Interviewer: The target is FAD assembly factor SdhE from Spongiibacteraceae: MYTENEIKRIYWGCRRGMLELDLVMVPFFEQRFRQLAERDQQRFVRLLECEDTQLFQWFLGKEQPEDADLAAIVEAINAFSKGTAP

The starting binder is this nanobody, with both chains numbered sequentially: QVQLVESGGGLVQAGGSLRLSCAASGRTSSLRAMAWFRQAPGKEREFVAAVVYSRYTAYADSVKGRFTISRDNAKNTVFLQMNSLKPEDTAVYYCAASRVIIGILGADGADYWGQGTQVTVSS

The two are predicted to dock like this:
Amino acid sequence: MYTENEIKRIYWGCRRGMLELDLVMVPFFEQRFRQLAERDQQRFVRLLECEDTQLFQWFLGKEQPEDADLAAIVEAINAFSKGTAP
Amino acid sequence: QVQLVESGGGLVQAGGSLRLSCAASGRTSSLRAMAWFRQAPGKEREFVAAVVYSRYTAYADSVKGRFTISRDNAKNTVFLQMNSLKPEDTAVYYCAASRVIIGILGADGADYWGQGTQVTVSS
């Protein structure tokens, strides 16, 4: 369970300065992070440690993470970004 | 099938303002991102501003603080308020829309494009 100060620090980690990453990660964080199971919250925090160019390739779908935990959270973010579909 | 129609372009003196509009029609409920691009003569088309989910915005560095992208409550029209215009802002401005967010800042990422509206800023 993250404290409010920890939540603020995680939010600042979502603010990458690479515009497309901000548009993907900030909405997911603001709308979904608090509702995630703790395991998925930890996956998200770990994802923030990755380099911007790697994150971009994963979100674009040109590459897939080899790490299963990162793959799971990238998939969740991509599903959120596409919205609900059949 | 989405159609995008830009309006509001014109001739303005440096330091002036213009407001561009982009009216979207058709199957607009599937759109996740809308953006403005511009293309000056002899240059590549470049990203200007984007809006996602009606409120998350991003701007190119060259326009940050001068331009504001916004969307009306009906989500069928997107605006670009351009203030403190400079001669280097002269370009054809294009509205773009996409069903996905990632890639919207690159011209290849948009699913739909408008025809463009000319903005000319005289010195």
């Amino acid at each position: 369970m993250y404290t409010e100060n920890e939540i603020k620090r995680i939010y600042w980690g979502c603010r990458r300065g690479m515009l497309e990453l901000d548009l993907v990660m900030v909405p997911f964080f603001e709308q979904r992070f608090r509702q995630l199971a703790e395991r998925d919250q930890q996956r998200f925090v770990r994802l923030l440690e990755c380099e911007d160019t790697q994150l971009f390739q994963w979100f674009l779908g040109k590459e897939q993470p080899e790490d299963a935990d990162l793959a799971a959270i990238v998939e969740a973010i991509n599903a959120f970004s596409k919205g609900t579909a059949p | 099938q989405v159609q995008l129609v830009e309006s509001g372009g014109g001739l303005v003196q440096a330091g002036g303002s213009l407001r561009l509009s982009c009216a979207a029609s058709g199957r607009t409920s599937s759109l996740r991102a809308m953006a403005w691009f511009r293309q000056a003569p002899g240059k590549e088309r470049e990203f200007v501003a984007a809006v996602v989910y009606s409120r998350y915005t991003a701007y190119a560095d060259s326009v940050k603080g001068r331009f504001t992208i916004s969307r009306d409550n009906a989500k069928n029209t997107v605006f670009l308020q351009m203030n403190s215009l400079k001669p280097e802002d002269t370009a054809v401005y294009y509205c773009a829309a996409s069903r996905v967010i990632i890639g919207i800042l690159g011209a290849d990422g948009a699913d739909y494009w408008g025809q463009g509206t000319q903005v000319t800023v005289s010195s």

Designer: Every structure and binding outcome here is a computed prediction, and none is measured.

Interviewer: The first variant gives the binder Tyr53→Leu, Val100→Asn and Ile102→Met. What happens?

Designer: It is predicted to improve binding greatly and becomes the baseline. The starting design has no reliable placement on the target, but this one does. In CDR3, Met102 rests against the target's Val24, Phe56, Phe59 and Leu60, a hydrophobic patch suited to a flexible, nonpolar side chain, while Asn100 meets target Lys82. In CDR2, Leu53 touches target Phe80. The mutations arrive together, so none earns sole credit.

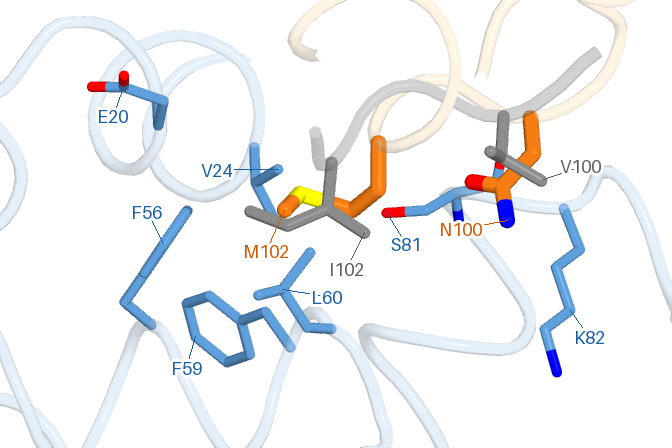
Binder mutations Ile102→Met and Val100→Asn, old side chains gray and new ones orange, with target Val24, Phe56, Phe59, Leu60 and Lys82 in blue. Only one of the repeated predictions is pictured each time, with dashes for its possible hydrogen bonds; a bond that most other predictions lack is treated as absent in the text.

Interviewer: What about Arg32→Lys, Tyr59→Val and Ile101→Asn?

Designer: Together they are predicted to impair binding severely, leaving no dependable pose. In the baseline, CDR1's Arg32 hydrogen-bonds to the backbone of target Phe80 and Ser81. Binder Ile101 lies against target Leu23 and Ser81, while binder Tyr59 only grazes target Leu19. Lysine may not reproduce arginine's hydrogen bonds, and polar asparagine may suit a leucine neighbor poorly.

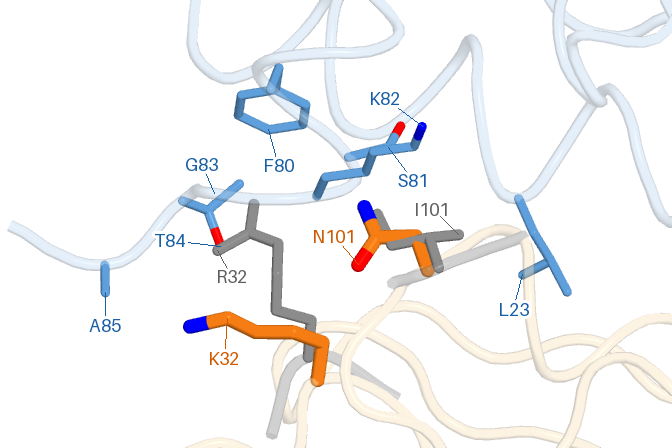
Binder Ile101→Asn and Arg32→Lys, with target Leu23, Phe80, Ser81, Lys82 and Gly83.

Interviewer: And Leu53→Phe alone?

Designer: Predicted binding is essentially unchanged, so leucine stays. Phenylalanine keeps the contact with target Phe80 and also reaches target Pro27 and Gln31. There seems to be room for a ring, but the extra contact brings no clear benefit.

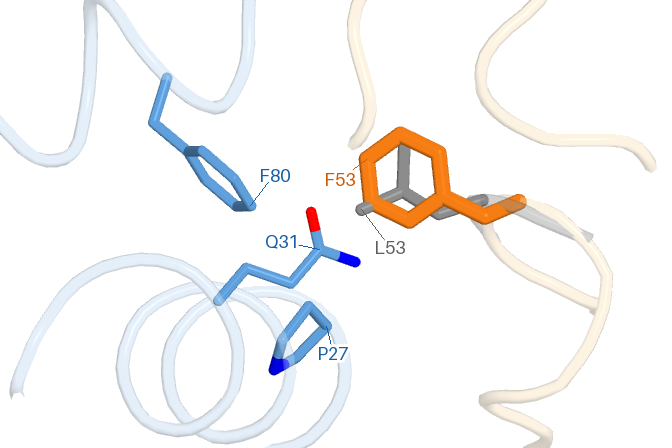
Binder Leu53→Phe, with target Pro27, Gln31 and Phe80.

Interviewer: How do Leu53→Tyr, Asn100→Thr and Ala110→Gln fare?

Designer: They are expected to impair binding sharply, and the nanobody has no convincing placement. Binder Ala110 has no consistent target contact in the baseline, whereas Leu53 and Asn100 meet target Phe80 and Lys82. Suspicion falls on those two interface mutations, though this variant cannot separate them.

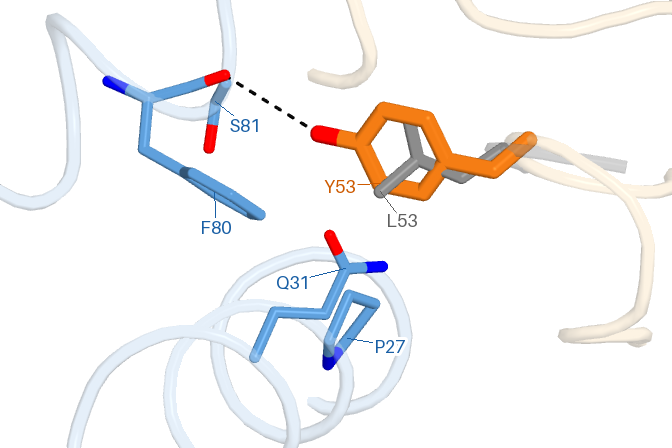
Binder Leu53→Tyr, with target Pro27, Gln31, Phe80 and Ser81.

Interviewer: What comes of Tyr56→Leu, Tyr59→Arg and Met102→Ile?

Designer: Modelled binding is greatly impaired, with no trustworthy pose. The baseline's Tyr56, in CDR2, lies against target Val26, Pro27 and Glu30 and hydrogen-bonds to that glutamate, which leucine's side chain cannot do. Branched isoleucine may also fit the hydrophobic patch less well than methionine, and arginine brings a charge near target Leu19. Any of these could contribute.

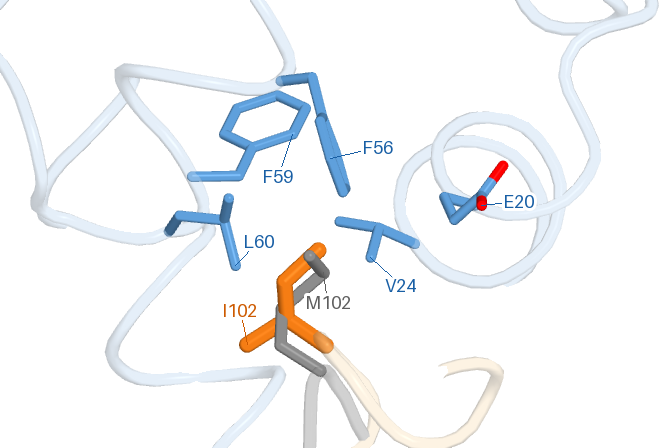
Binder Met102→Ile, with target Val24, Phe56, Phe59 and Leu60.

Interviewer: Suppose the mutations are Leu53→Lys, Ile101→Ala and Leu105→Ile.

Designer: That set is predicted to impair binding heavily, and the pose becomes uncertain. In the baseline, CDR3's Leu105 covers target Leu19, Glu20 and Leu23. Reshaping it, shortening binder residue 101 and placing a charge beside target Phe80 plausibly weaken several nonpolar contacts at once.

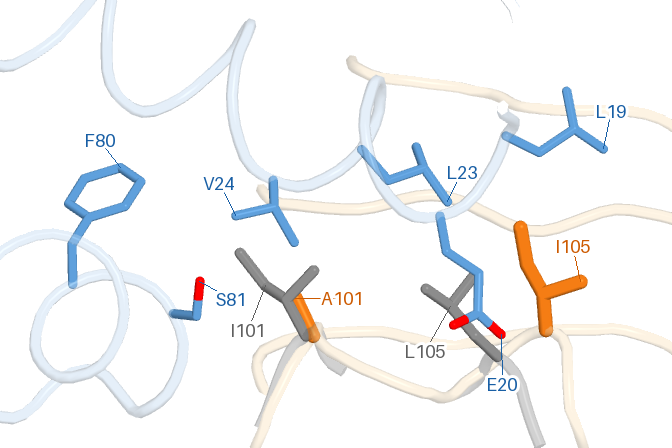
Binder Leu105→Ile and Ile101→Ala, with target Leu19, Glu20, Leu23 and Ser81.

Interviewer: And Arg32→Tyr, Arg99→Asn and Asn100→Val?

Designer: Predicted binding is badly impaired, and no reliable complex emerges. Binder Arg99 only brushes target Ser81 and Lys82 in the baseline. Likelier causes are the loss of Arg32, with its hydrogen bonds to the target backbone, or of polar Asn100 beside target Lys82.

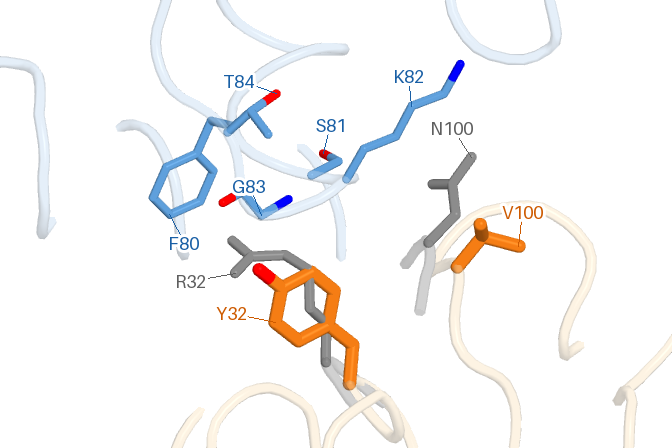
Binder Arg32→Tyr and Asn100→Val, with target Phe80, Ser81, Lys82 and Gly83.

Interviewer: What does Ile101→Leu do by itself?

Designer: It is predicted to improve binding and joins the baseline. Both residues touch target Ser81 and share a backbone-to-backbone hydrogen bond with it, but leucine leans on target Phe80 where isoleucine meets target Leu23. Moving the side chain's branch outward may give a better fit, apparently enough to offset a lost contact between binder Phe47 and target Leu19.

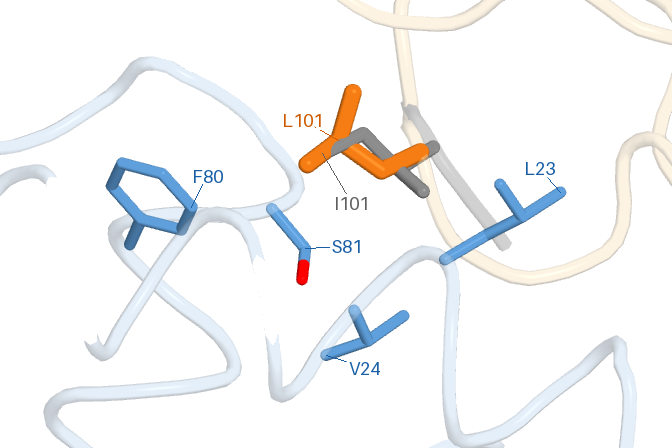
Binder Ile101→Leu, with target Leu23, Val24, Phe80 and Ser81.

Interviewer: How about Arg32→Leu, Thr57→Pro and Arg99→Thr?

Designer: This variant is predicted to impair binding and is set aside. Arg32 hydrogen-bonds to target Phe80 and Ser81 and rests on target Lys82 and Gly83, whereas leucine merely skims that stretch. Binder positions 57 and 99 make only faint contact before and after, and Leu105 gains contact with target Leu23. The missing arginine interactions are the most plausible cause.

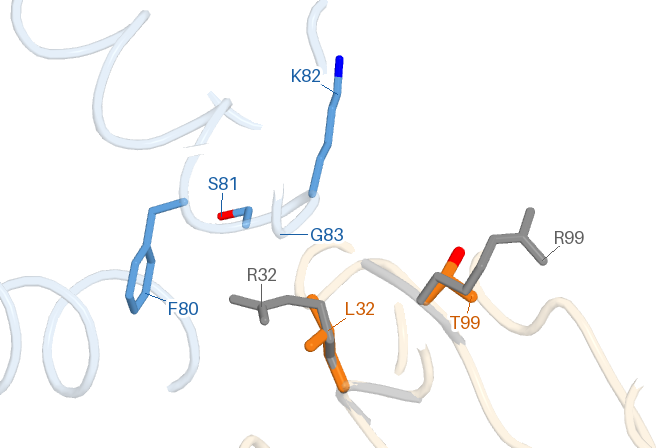
Binder Arg32→Leu and Arg99→Thr, with target Phe80, Ser81, Lys82 and Gly83.

Interviewer: What follows from Arg32→Phe, Ala58→Leu and Met102→Ala?

Designer: They greatly impair computed binding, leaving no credible pose. Alanine is too short to cover Met102's hydrophobic patch, and phenylalanine cannot supply Arg32's hydrogen bonds. Binder Ala58 already sits against target Leu19 and Leu23, so leucine there may be crowded.

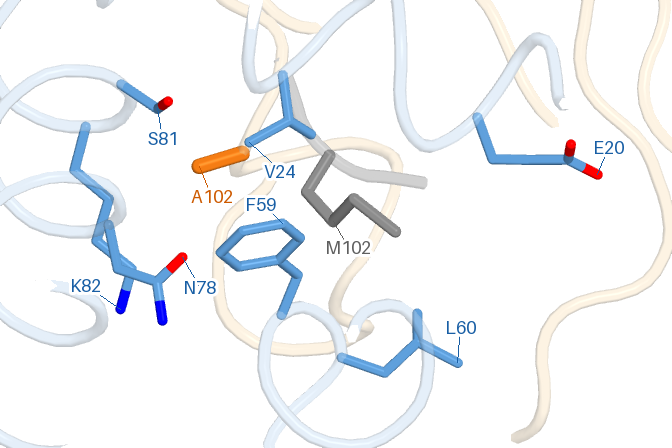
Binder Met102→Ala, with target Glu20, Val24, Phe59 and Leu60.

Interviewer: And Ala58→Gly, Arg99→Thr and Gly106→Ser?

Designer: These are predicted to improve binding, and all three enter the baseline. Gly58 barely reaches target Leu19 and Leu23, which alanine presses against, while framework Phe47 regains its contact with target Leu19. Binder position 99 stays marginal, and 106 has no steady target contact either way. Removing a methyl group may let the framework settle closer, but the contacts do not establish which mutation helps.

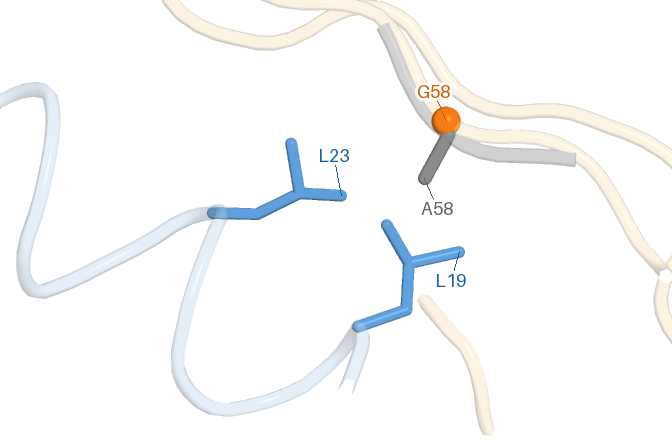
Binder Ala58→Gly, with target Leu19 and Leu23.

Interviewer: What is the effect of Asn100→Phe?

Designer: It is predicted to impair binding substantially. Phenylalanine keeps asparagine's contact with target Lys82 and adds target Ser81, while binder Met102 gains target Glu20, so the contacts do not explain the loss. Perhaps a bulky, nonpolar ring suits these polar neighbors less well than a small amide.

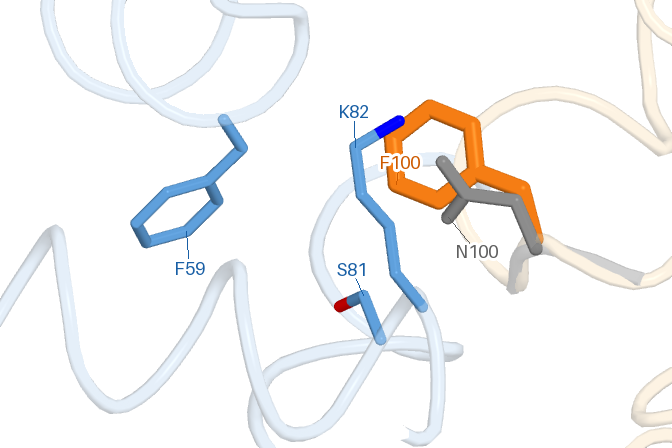
Binder Asn100→Phe, with target Phe59, Ser81 and Lys82.

Interviewer: How does a variant with Arg32→Asp, Tyr56→Gln and Leu101→Phe do?

Designer: Its predicted binding is severely impaired, with no dependable placement. Aspartate cannot donate Arg32's hydrogen bonds to the target backbone, glutamine lacks the ring that lies on target Val26 and Pro27, and phenylalanine may be too large beside target Phe80 and Ser81. Their separate effects are unknown.

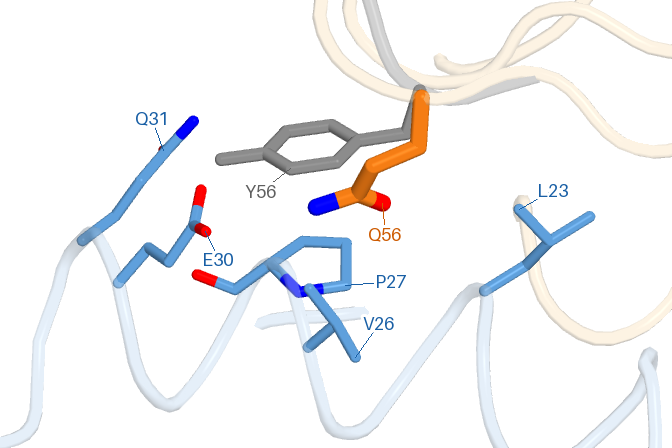
Binder Tyr56→Gln, with the variant laid onto the baseline's pose, beside target Val26, Pro27 and Glu30.

Interviewer: What about Gly58→Ser?

Designer: That mutation is predicted to impair binding greatly. Serine presses on target Leu23, which glycine only grazes. Binder Leu105 also gains that contact, but Phe47 loses target Leu19. Alanine here likewise coincides with a missing Phe47 contact once Leu101 is present, so space may be tight, and a hydroxyl may be especially unwelcome against leucine.

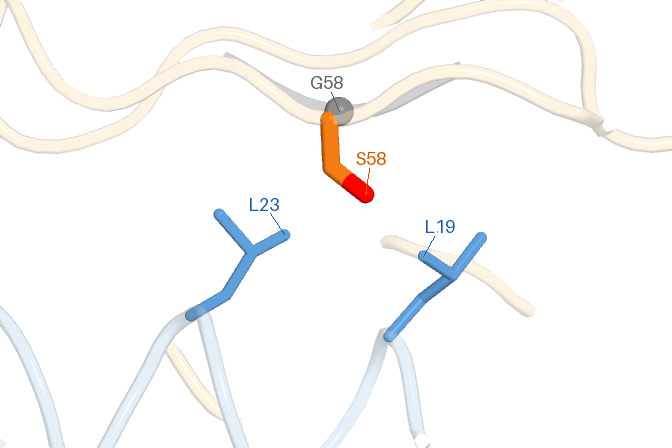
Binder Gly58→Ser, with target Leu19 and Leu23.

Interviewer: And Arg32→Pro, Tyr56→Leu and Thr57→Val?

Designer: Binding is expected to be heavily impaired, and the pose is unresolved. Binder Thr57 hardly touches target Leu23 in the baseline, so removing the hydrogen-bonding side chains of Arg32 and Tyr56 probably matters more. Proline could also distort CDR1.

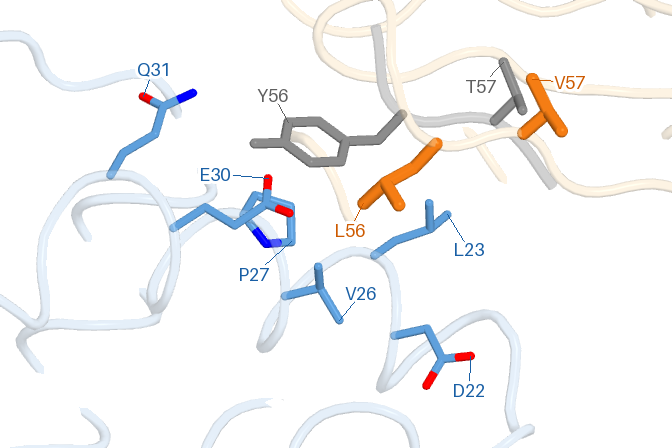
Binder Tyr56→Leu and Thr57→Val, with target Leu23, Val26, Pro27 and Glu30.

Interviewer: What happens with Leu53→Tyr on its own?

Designer: It sharply impairs predicted binding. Tyrosine keeps the contact with target Phe80 and adds target Pro27, but binder Arg32 loses its hydrogen bonds to the backbone of target Phe80 and Ser81. Since phenylalanine is tolerated in an earlier baseline, the hydroxyl may be the problem, perhaps shifting how the nanobody sits.

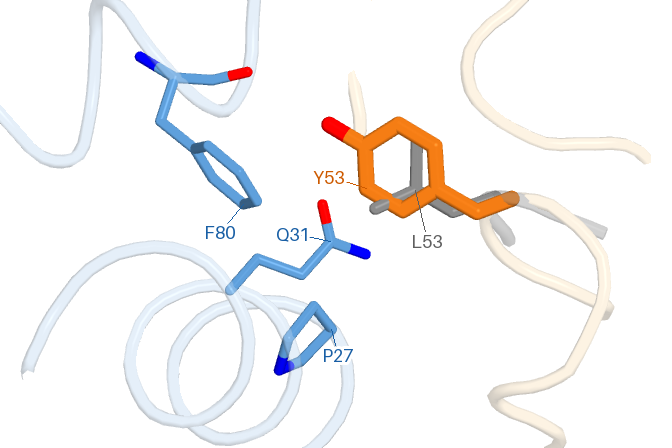
Binder Leu53→Tyr, with target Pro27, Gln31 and Phe80.

Interviewer: How does Leu105→Lys fare?

Designer: It is predicted to impair binding, so leucine stays. Lysine retains the contacts with target Leu19 and Glu20 and adds a salt bridge to the glutamate. That pairing may not repay the cost of drawing charged groups out of water and giving up leucine's nonpolar fit.

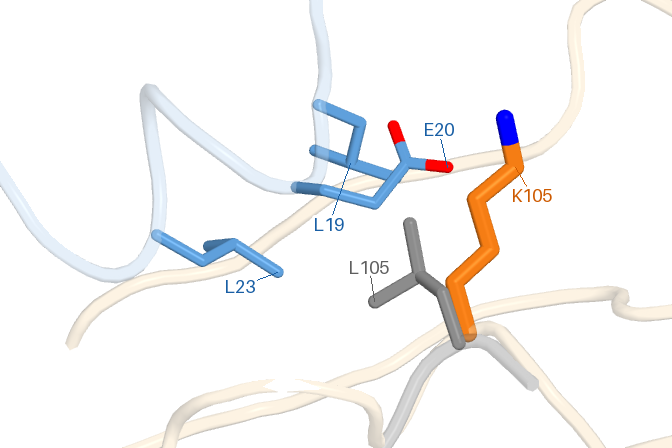
Binder Leu105→Lys, with target Leu19, Glu20 and Leu23.

Interviewer: And Tyr56→Leu alone?

Designer: Modelled binding is greatly impaired. Leucine still meets target Val26 and Pro27, and both it and binder Leu105 pick up target Leu23, but the contact and hydrogen bond with target Glu30 disappear. This suggests that extra nonpolar contact cannot replace tyrosine's reach and hydroxyl.

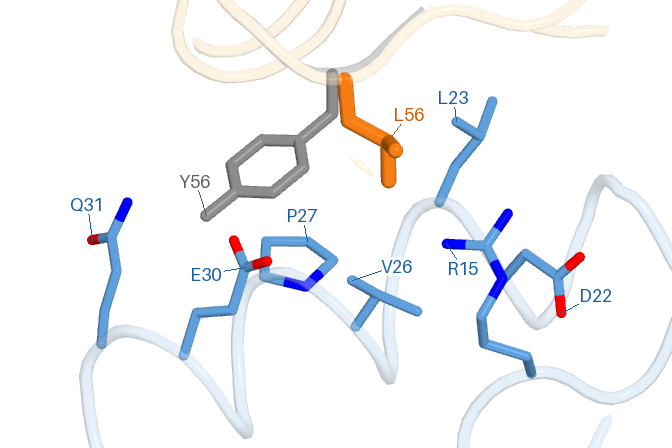
Binder Tyr56→Leu, with target Leu23, Val26, Pro27 and Glu30.

Interviewer: Which design is best overall?

Designer: The one carrying Tyr53→Leu, Ala58→Gly, Arg99→Thr, Val100→Asn, Ile101→Leu, Ile102→Met and Gly106→Ser. Together these are predicted to improve binding greatly over the start, with a confidently modelled interface.

Its sequence is: QVQLVESGGGLVQAGGSLRLSCAASGRTSSLRAMAWFRQAPGKEREFVAAVVLSRYTGYADSVKGRFTISRDNAKNTVFLQMNSLKPEDTAVYYCAASTNLMGILSADGADYWGQGTQVTVSS

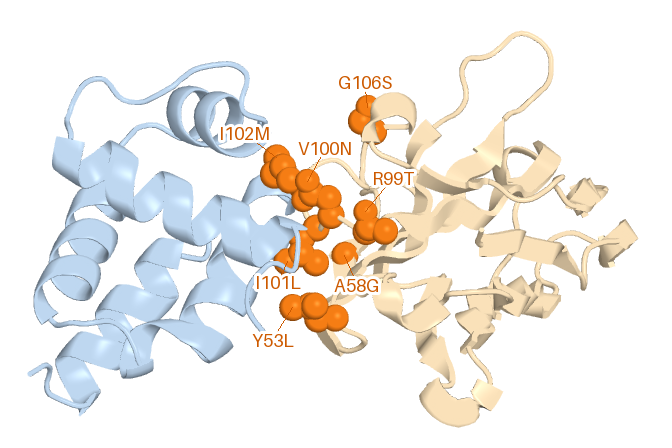
The whole final complex, with the target pale blue, the binder pale orange and side chains that differ from the start as orange spheres.

Interviewer: What does this target want from a binder?

Designer: The predictions favor nonpolar contact with its helices, supported by well-placed hydrogen bonds. On the binder, that means flexible Met102 against target Val24, Phe56, Phe59 and Leu60, and leucines at 53 and 101 against target Phe80, with phenylalanine tolerated at 53. Binder Phe47 and Leu105 cover target Leu19, and binder Val52 meets target Leu23.

For polar interactions, they favor binder Arg32 bonding to the backbone of target Phe80 and Ser81, binder Tyr56 bonding to target Glu30, and the backbone of binder Leu101 pairing with that of target Ser81. They also prefer asparagine at binder position 100, beside target Lys82, and glycine at binder position 58.

The clearest things to avoid in the binder are tyrosine at 53, leucine at 56, serine at 58, phenylalanine at 100 and lysine at 105, each predicted to impair binding alone despite making a new contact. Every variant replacing Arg32 or Met102 also fares worse, though always alongside other mutations, so the predictions favor keeping both.